# Tuning a nanobody against a DUF1292 domain protein

The target, a DUF1292 domain-containing protein from Bacillota: MQRQYLKSKTVKVESENIQLVYHLFFSNTYYSIECFKEGYDRQEPDNYSLVEDFTDDEGEAEDFLYQLVKGKVFPIHIKDMVDDYLTMNV

The starting nanobody: QVQLQESGGGLEQPGGSLRLSCATSGVTGGILFTGWYRQAPGKQRELVATFFSSGRTIYADFVEGRFTISRDNAKNTVYLQMNGLRPEDTAVYYCHAFISNPSGSVFKRYWGQGTQVTVSS

The two are predicted to dock like this:
Amino acid sequence: MQRQYLKSKTVKVESENIQLVYHLFFSNTYYSIECFKEGYDRQEPDNYSLVEDFTDDEGEAEDFLYQLVKGKVFPIHIKDMVDDYLTMNV
Amino acid sequence: QVQLQESGGGLEQPGGSLRLSCATSGVTGGILFTGWYRQAPGKQRELVATFFSSGRTIYADFVEGRFTISRDNAKNTVYLQMNGLRPEDTAVYYCHAFISNPSGSVFKRYWGQGTQVTVSS
Repeated sequence: MQRQYLKSKTVKVESENIQLVYHLFFSNTYYSIECFKEGYDRQEPDNYSLVEDFTDDEGEAEDFLYQLVKGKVFPIHIKDMVDDYLTMNV
Repeated sequence: QVQLQESGGGLEQPGGSLRLSCATSGVTGGILFTGWYRQAPGKQRELVATFFSSGRTIYADFVEGRFTISRDNAKNTVYLQMNGLRPEDTAVYYCHAFISNPSGSVFKRYWGQGTQVTVSS
């Protein structure tokens, strides 16, 4: 029997001399994504964001990741992306 | 602690109606959306309806206009009005909400305990 493997993607981009890391991962039923400044204290809200269990659809998860990467979105701005993405321009 | 409390489930006949309630407490950040999933025996949990903080709503195709999701802001409660019930609507209905911490840096999904809806003659 073949086990359903855990999906994980990590993308790093550089912006303003900061390495931004986006980590998309799957756990049980849902995809999650975290965004952080590499080398910075993750306890500081400006340096880290986590969007946990936001979708069970792989296509939605990968599209959200793509939008973050394309925009070189910083952790502090993830909330604006979540509002836009999850409300779909309403 | 964030808690979601469902109520309003029960036994109903085909063509009947039920109104589910989901009361949310313990929120320290913002609620982005609240909605309902259902799970029938032997099936995967499936989305029924979502109420976004913007006021927008979405429904699964199988709802076919029979259910309406709404929110009472004064009571921090979301409702699912279920009309035209069918035997295939029999399931445990779970409330869920997507909620941020105060700084808006962390977003998590929370679940209620579920309420049973049974539709049979």

The site combined an exposed strand, target residues Tyr48 to Glu52, with a helix carrying Lys79 and Val82 and loops containing Phe54, Leu86 and Thr87. The binder's CDR3 loop hydrogen-bonded along the strand, while CDR1 and CDR2 met the helix and the loop after it. Residues are numbered sequentially along each chain, without an antibody numbering scheme.

All structures and binding effects described here were computed, and none was measured. Each candidate carried substitutions in the binder and was compared with the best design so far, from which it was made.

## 1. Ser105Asn

The Ser105Asn variant's predicted affinity increased. In CDR3, Ser105 had touched target Pro45 and bonded through its backbone to Ser49 and Leu50. Asparagine preserved these contacts, and its longer amide side chain added a hydrogen bond to the backbone of target Tyr48, a likely source of the gain. Binder Arg56 also acquired a bond to the backbone of target Met88. The substitution was carried forward.

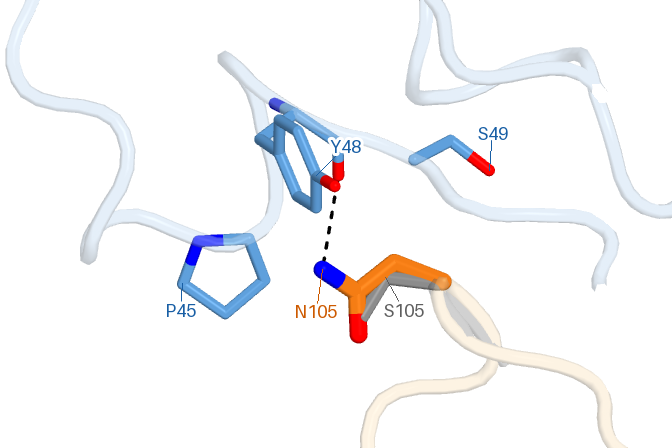
Ser105Asn beside target Pro45, Tyr48 and Ser49, with the old side chain gray, the new one orange and target residues blue. Throughout, dashed lines are the polar contacts of just the one model drawn; the text follows the consensus of the predictions, so the two can differ.

## 2. Phe98Gly

Once Phe98Gly was in the sequence, expected affinity was lower. This CDR3 ring had rested against target Val51 and Phe54, whereas glycine made no steady contact. The binder shifted and lost other contacts, including that of its Leu32 with target Val82. A new salt bridge from binder Lys108 to target Asp53 apparently could not offset the vacated hydrophobic patch, and Phe98 stayed.

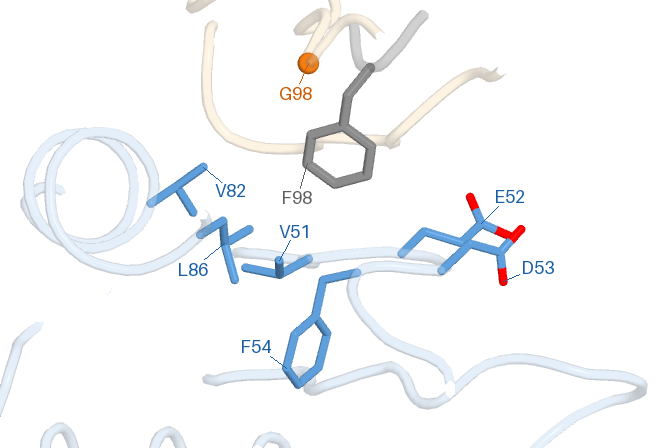
Phe98Gly near target Val51, Phe54, Val82 and Leu86.

## 3. Arg109Ile

The model flagged Arg109Ile for a large drop in affinity. Arg109, in CDR3, had leaned on target Tyr30 and hydrogen-bonded to the backbone of Asp53 and Phe54. An isoleucine side chain cannot donate such bonds, which may explain the result, although the variant could not be placed reliably enough to inspect. Arginine was retained.

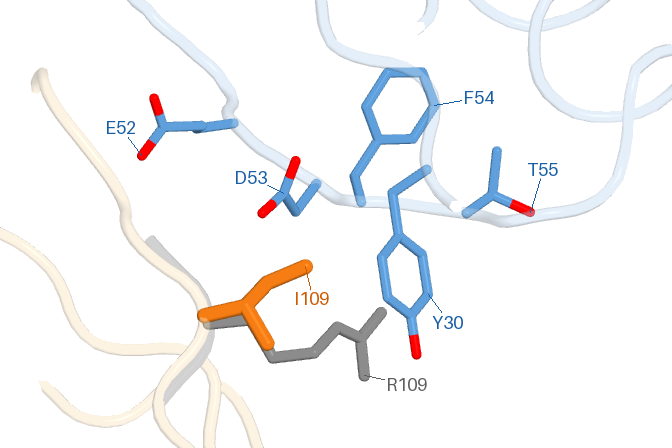
Arg109Ile laid onto the earlier design's pose, near target Tyr30, Asp53 and Phe54.

## 4. Arg56His

The Arg56His variant lost affinity in the prediction. From CDR2, arginine had reached target Met88, touching it and bonding to its backbone. The variant adopted a different pose, with histidine against target Val73. The shorter side chain may have been unable to maintain the original link, and it was not adopted.

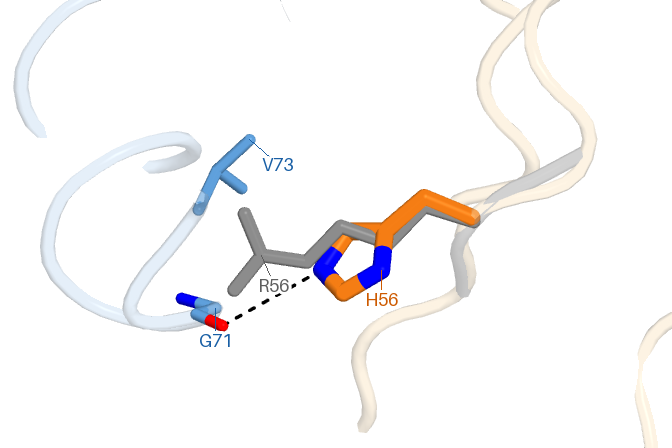
Arg56His near target Gly71 and Val73, with the old binder laid onto the new pose.

## 5. Arg56Trp + Phe98Leu

When Arg56Trp + Phe98Leu was modeled, the complex was strongly destabilized. The pair replaced the arginine bonded to target Met88 and the ring lying against target Val51 and Phe54. No dependable binding arrangement emerged, and neither substitution could be blamed individually. Both were discarded.

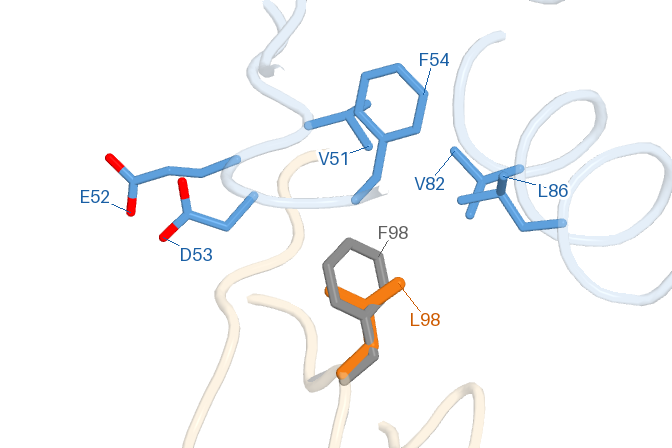
Phe98Leu laid onto the earlier design's pose, near target Val51, Phe54 and Leu86.

## 6. Phe98Lys

By the model's reckoning, Phe98Lys was a much weaker binder than the best design so far. Its position on the target was uncertain. Lysine would bring a charge to the nonpolar surface of target Val51 and Phe54, where shedding its surrounding water would probably be costly. The Ser105Asn design remained the parent.

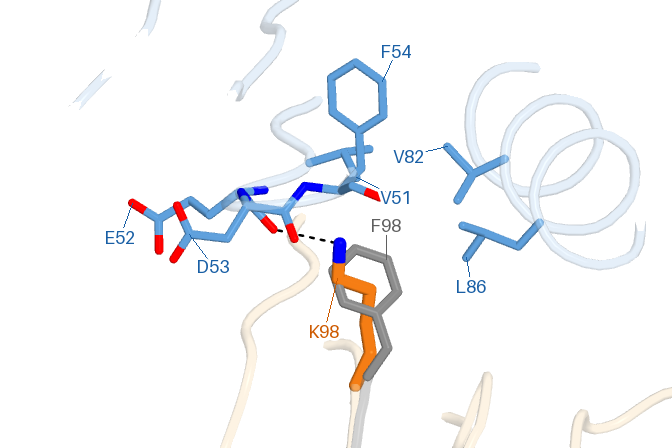
Phe98Lys with target Val51, Phe54, Val82 and Leu86.

## 7. Gly30Ser + Phe98Tyr

The Gly30Ser + Phe98Tyr variant's computed affinity rose. Tyr98 kept the ring's contacts with target Val51 and Phe54, extended them to Glu52 and Leu86, and hydrogen-bonded through its hydroxyl to the Glu52 backbone. Binder position 30, in CDR1, had no steady contact before or after. The contacts pointed toward tyrosine, but this candidate could not separate the two effects. Both substitutions were carried forward.

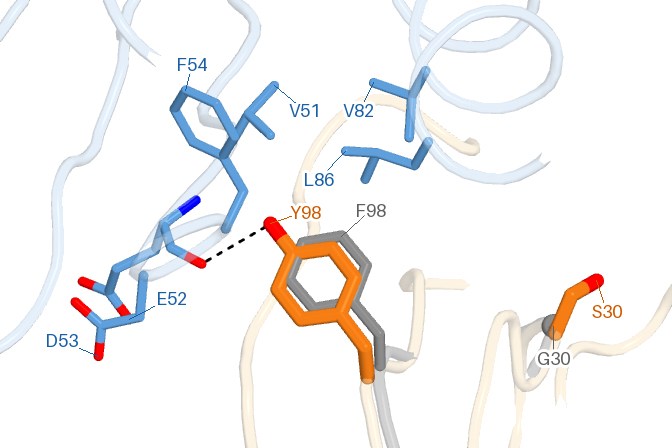
Gly30Ser + Phe98Tyr, shown with target Val51, Glu52, Phe54 and Leu86.

## 8. Asn105Tyr

With Asn105Tyr in place, predicted affinity was lower. Tyrosine reached target Asp46 and Ile76 and formed a hydrogen bond to Asp46. However, the bond to the target's Tyr48 backbone disappeared, and binder Ser103 lost touch with target Pro45. The bulky ring seemed to offer less than the compact amide it replaced, so Asn105 stayed.

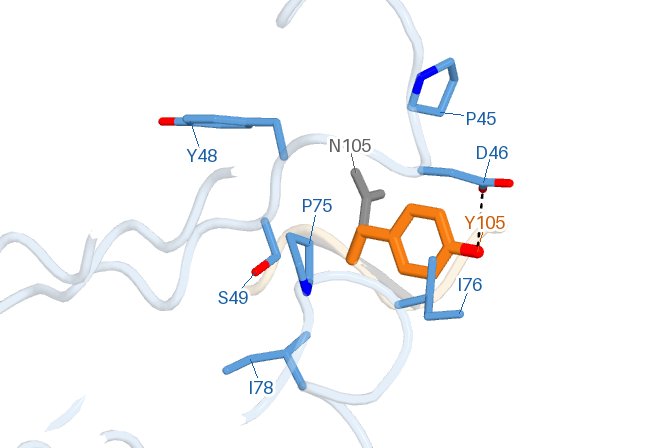
Asn105Tyr among target Pro45, Asp46, Tyr48, Ser49 and Ile76.

## 9. Tyr98Ile

Tyr98Ile registered a rise in computed affinity. Isoleucine gave up the contacts with target Val51, Glu52 and Phe54, including the hydrogen bond, and settled against Val82 and Leu86. The binder shifted: its Leu32 reached target Lys79, and its Phe33 reached Val82 and Thr87. Meanwhile, binder Phe107 left target Val82, and Arg109 let go of Tyr30 and Asp53.

The smaller, branched side chain may have allowed CDR1 to sit more snugly against the helix, outweighing these losses. Ile98 was carried forward.

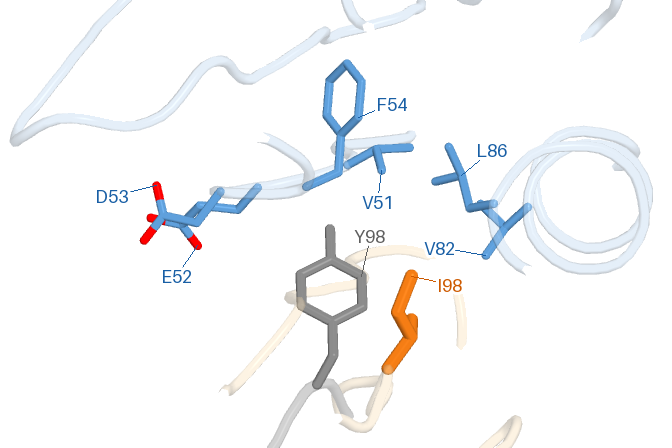
Tyr98Ile near target Val51, Glu52, Phe54, Val82 and Leu86.

## 10. Phe33Trp + Arg109Lys

The Phe33Trp + Arg109Lys variant was predicted to lose affinity. In CDR1, tryptophan kept contact with target Leu86 and Thr87 but missed Val82. Lys109 preserved the positive charge and the main-chain pairing with target Glu52, yet lacked the bonds that arginine now made to the Phe54 and Leu86 backbone. Binder Ile98 also lost target Leu86. Either substitution could have been responsible, and neither was kept.

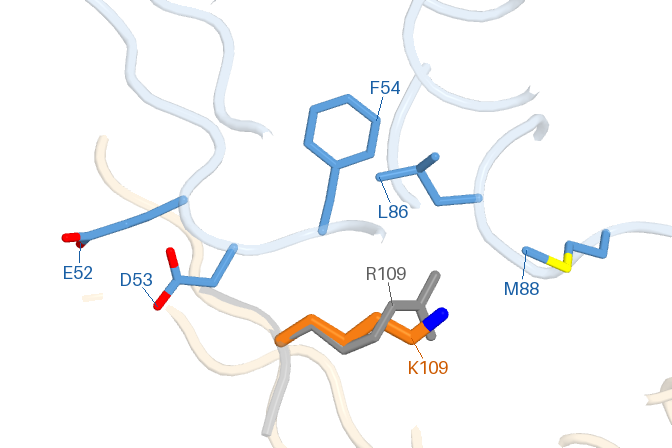
Arg109Lys beside target Glu52, Phe54 and Leu86.

## 11. Phe52Ser + Arg109Phe

Modeling Phe52Ser + Arg109Phe gave a less stable complex. In CDR2, serine abandoned the ring's contacts with target Asp83 and Thr87. Phe109 spread across target Val51, Asp53, Phe54, Val82 and Tyr85, but could not reproduce arginine's side-chain hydrogen bonds. Binder Leu32 and Phe33 both left target Val82. New contacts evidently did not cover the combined losses, and the pair was dropped.

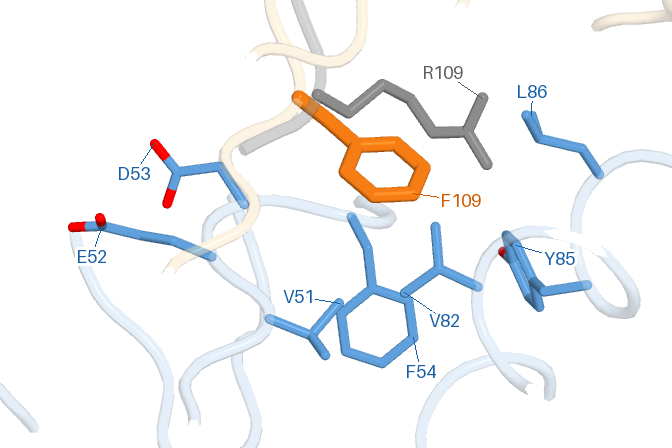
Arg109Phe among target Val51, Asp53, Phe54, Val82 and Tyr85.

## 12. Phe33Tyr

The model judged Phe33Tyr a weaker binder than the best design so far. Phenylalanine had touched target Val82, Leu86 and Thr87, whereas tyrosine held only Thr87, although binder Phe107 regained Val82. The added hydroxyl probably fitted poorly in this close, largely nonpolar spot. Phe33 was retained.

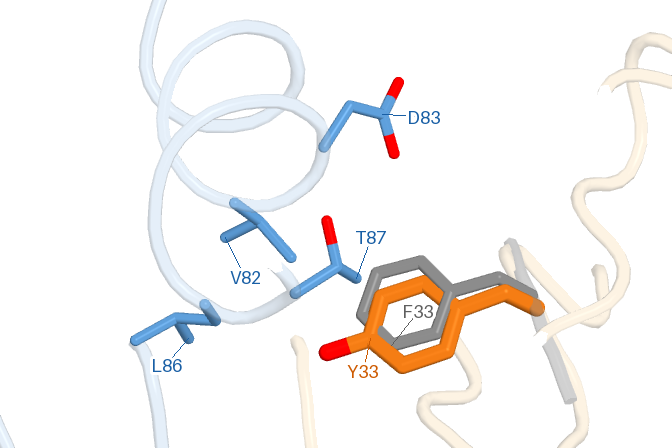
Phe33Tyr beside target Val82, Leu86 and Thr87.

## 13. Asn105Leu

The Asn105Leu variant's predicted affinity fell sharply. Leucine touched target Pro45 and Tyr48 and kept the main-chain pairing with Leu50, but the hydrogen bonds to Tyr48 and Ser49 were gone. Binder Ser103 again lost target Pro45. Since leucine is close to asparagine in size, the missing amide was the likelier cause. Asn105 stayed.

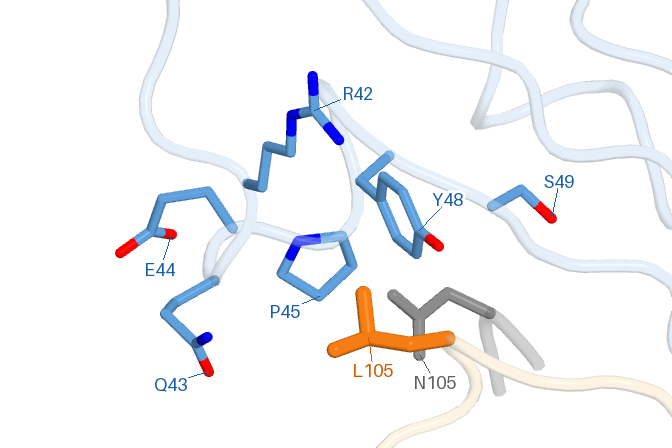
Asn105Leu near target Pro45, Tyr48 and Ser49.

## 14. Ser30Gly

Once Ser30Gly restored the original residue, expected affinity was about the same. Neither residue engaged the target steadily. This suggested that Phe98Tyr had supplied the gain in candidate 7, although the present comparison was made with isoleucine at position 98. The best design so far kept Ser30.

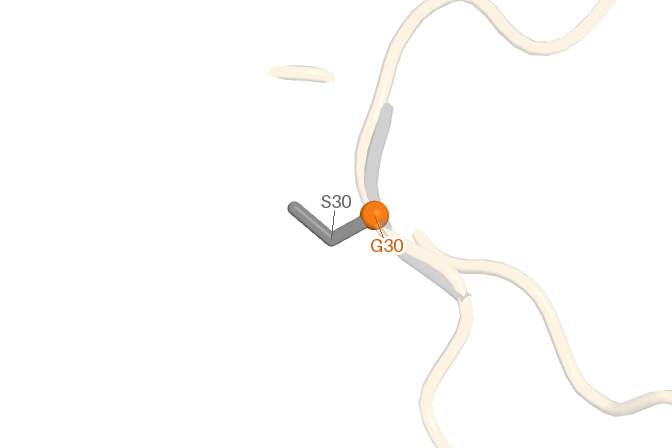
Ser30Gly, with no target residue close enough to be drawn.

## 15. Arg109Leu

Arg109Leu was marked by a steep decline in computed affinity. Leucine still touched target Phe54 and paired through its main chain with Glu52. The bonds to the target's Phe54 and Leu86 backbone vanished, as did binder Ile98's contact with Leu86. Like Arg109Ile, this single substitution suggested that nonpolar bulk could not replace arginine's hydrogen-bonding tip, and it was rejected.

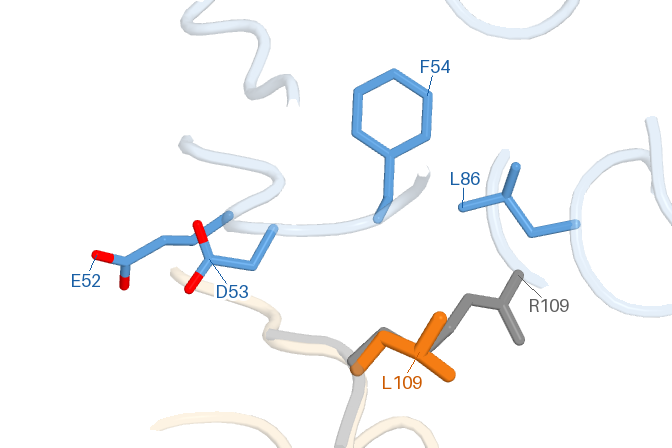
Arg109Leu beside target Glu52, Phe54 and Leu86.

## 16. Phe33Glu + Ile58Trp

The Phe33Glu + Ile58Trp variant lost much of its modeled affinity. In CDR2, Trp58 reached target Met88, where isoleucine had made no steady contact. Glu33 retained only target Thr87, while binder Leu32 and Ile98 both lost target Val82, and Leu32 also lost Lys79. A carboxylate beside this hydrophobic patch was a plausible cause, though its effect was not isolated. Neither substitution was kept.

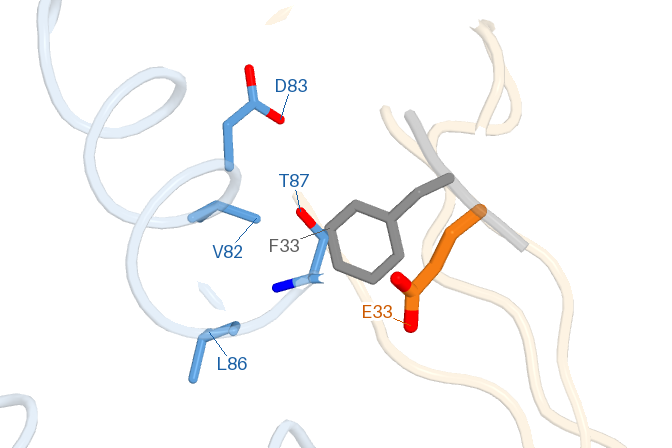
Phe33Glu near target Val82, Asp83, Leu86 and Thr87.

## 17. Asn105Glu

When Asn105Glu was modeled, the complex became far less stable. The binder shifted, and glutamate merely grazed target Leu50, without asparagine's hydrogen bonds. Binder Ile98 and Ser103 lost target Leu86 and Pro45, respectively. A charged glutamate side chain cannot donate a bond to a backbone carbonyl, and nearby acidic target residues may also have repelled it. Asparagine remained.

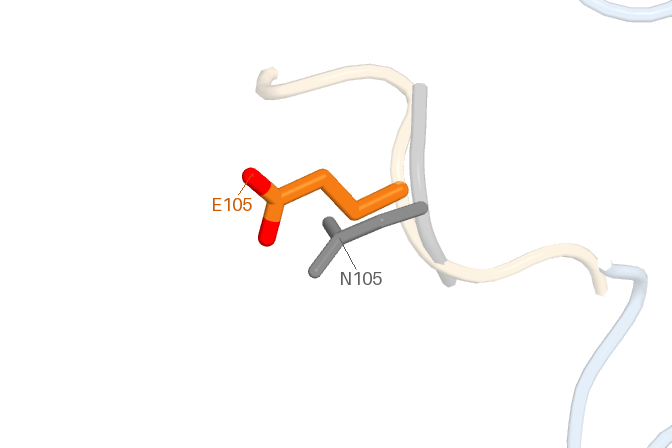
Asn105Glu with the old binder laid onto the new pose and no target residue close enough to be drawn.

## 18. Ser103Thr + Phe107Ser

By the model's estimate, Ser103Thr + Phe107Ser bound much more weakly than the best design so far. Both positions lay in CDR3. Thr103 touched target Pro45 as serine had. Ser107 preserved the main-chain pairing with target Leu50 and Glu52 but lost the ring's contacts with Val51, Ile78 and Lys79. Binder Phe33 also left target Val82, and Arg109 lost its bond to Leu86. Removing the ring was the likelier cause, though it was not tested alone. The pair was discarded.

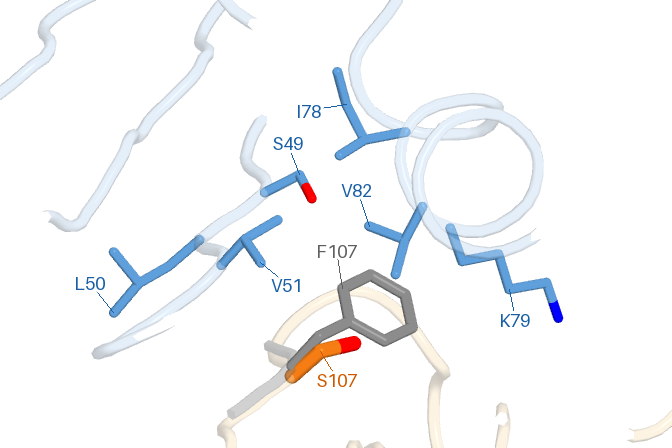
Phe107Ser near target Leu50, Val51, Ile78 and Lys79.

## What the predictions favored

The best design overall was candidate 9, carrying Gly30Ser + Phe98Ile + Ser105Asn. It had a confidently modeled interface and was predicted to bind far better than the starting nanobody.

Its sequence: QVQLQESGGGLEQPGGSLRLSCATSGVTGSILFTGWYRQAPGKQRELVATFFSSGRTIYADFVEGRFTISRDNAKNTVYLQMNGLRPEDTAVYYCHAIISNPSGNVFKRYWGQGTQVTVSS

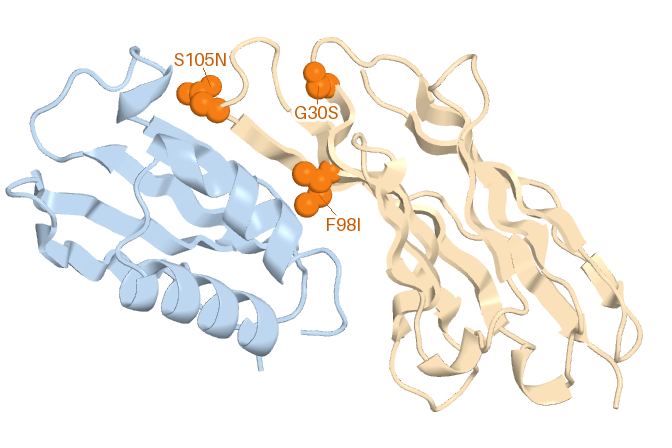
The final complex, with the target pale blue, the binder pale orange and side chains that differ from the start as orange spheres.

The predictions favored a CDR3 paired with the target strand at Leu50 and Glu52, with side chains bonding to exposed backbone on either side. At binder position 105, asparagine's compact amide reached target Tyr48 and outperformed serine, tyrosine, leucine and glutamate. At position 109, arginine reached the backbone of target Phe54 and Leu86, and no candidate replacing it did as well.

Hydrophobic side chains carried much of the remaining interface. Binder Ile98 and Phe33 covered target Val82 and Leu86, with Leu32 alongside. Position 98 also accepted aromatic rings, though isoleucine did best. Binder Phe107 lay between strand and helix and Phe52 met target Asp83 and Thr87, but both were replaced only in paired substitutions, leaving their importance less certain. Binder position 30 accepted serine or glycine about equally.

The predictions argued against glycine or lysine at binder position 98, larger or more polar residues at 33, and aliphatic replacements for Asn105 or Arg109. They favored a close nonpolar fit against the target's helix, together with well-placed hydrogen-bond donors for its backbone.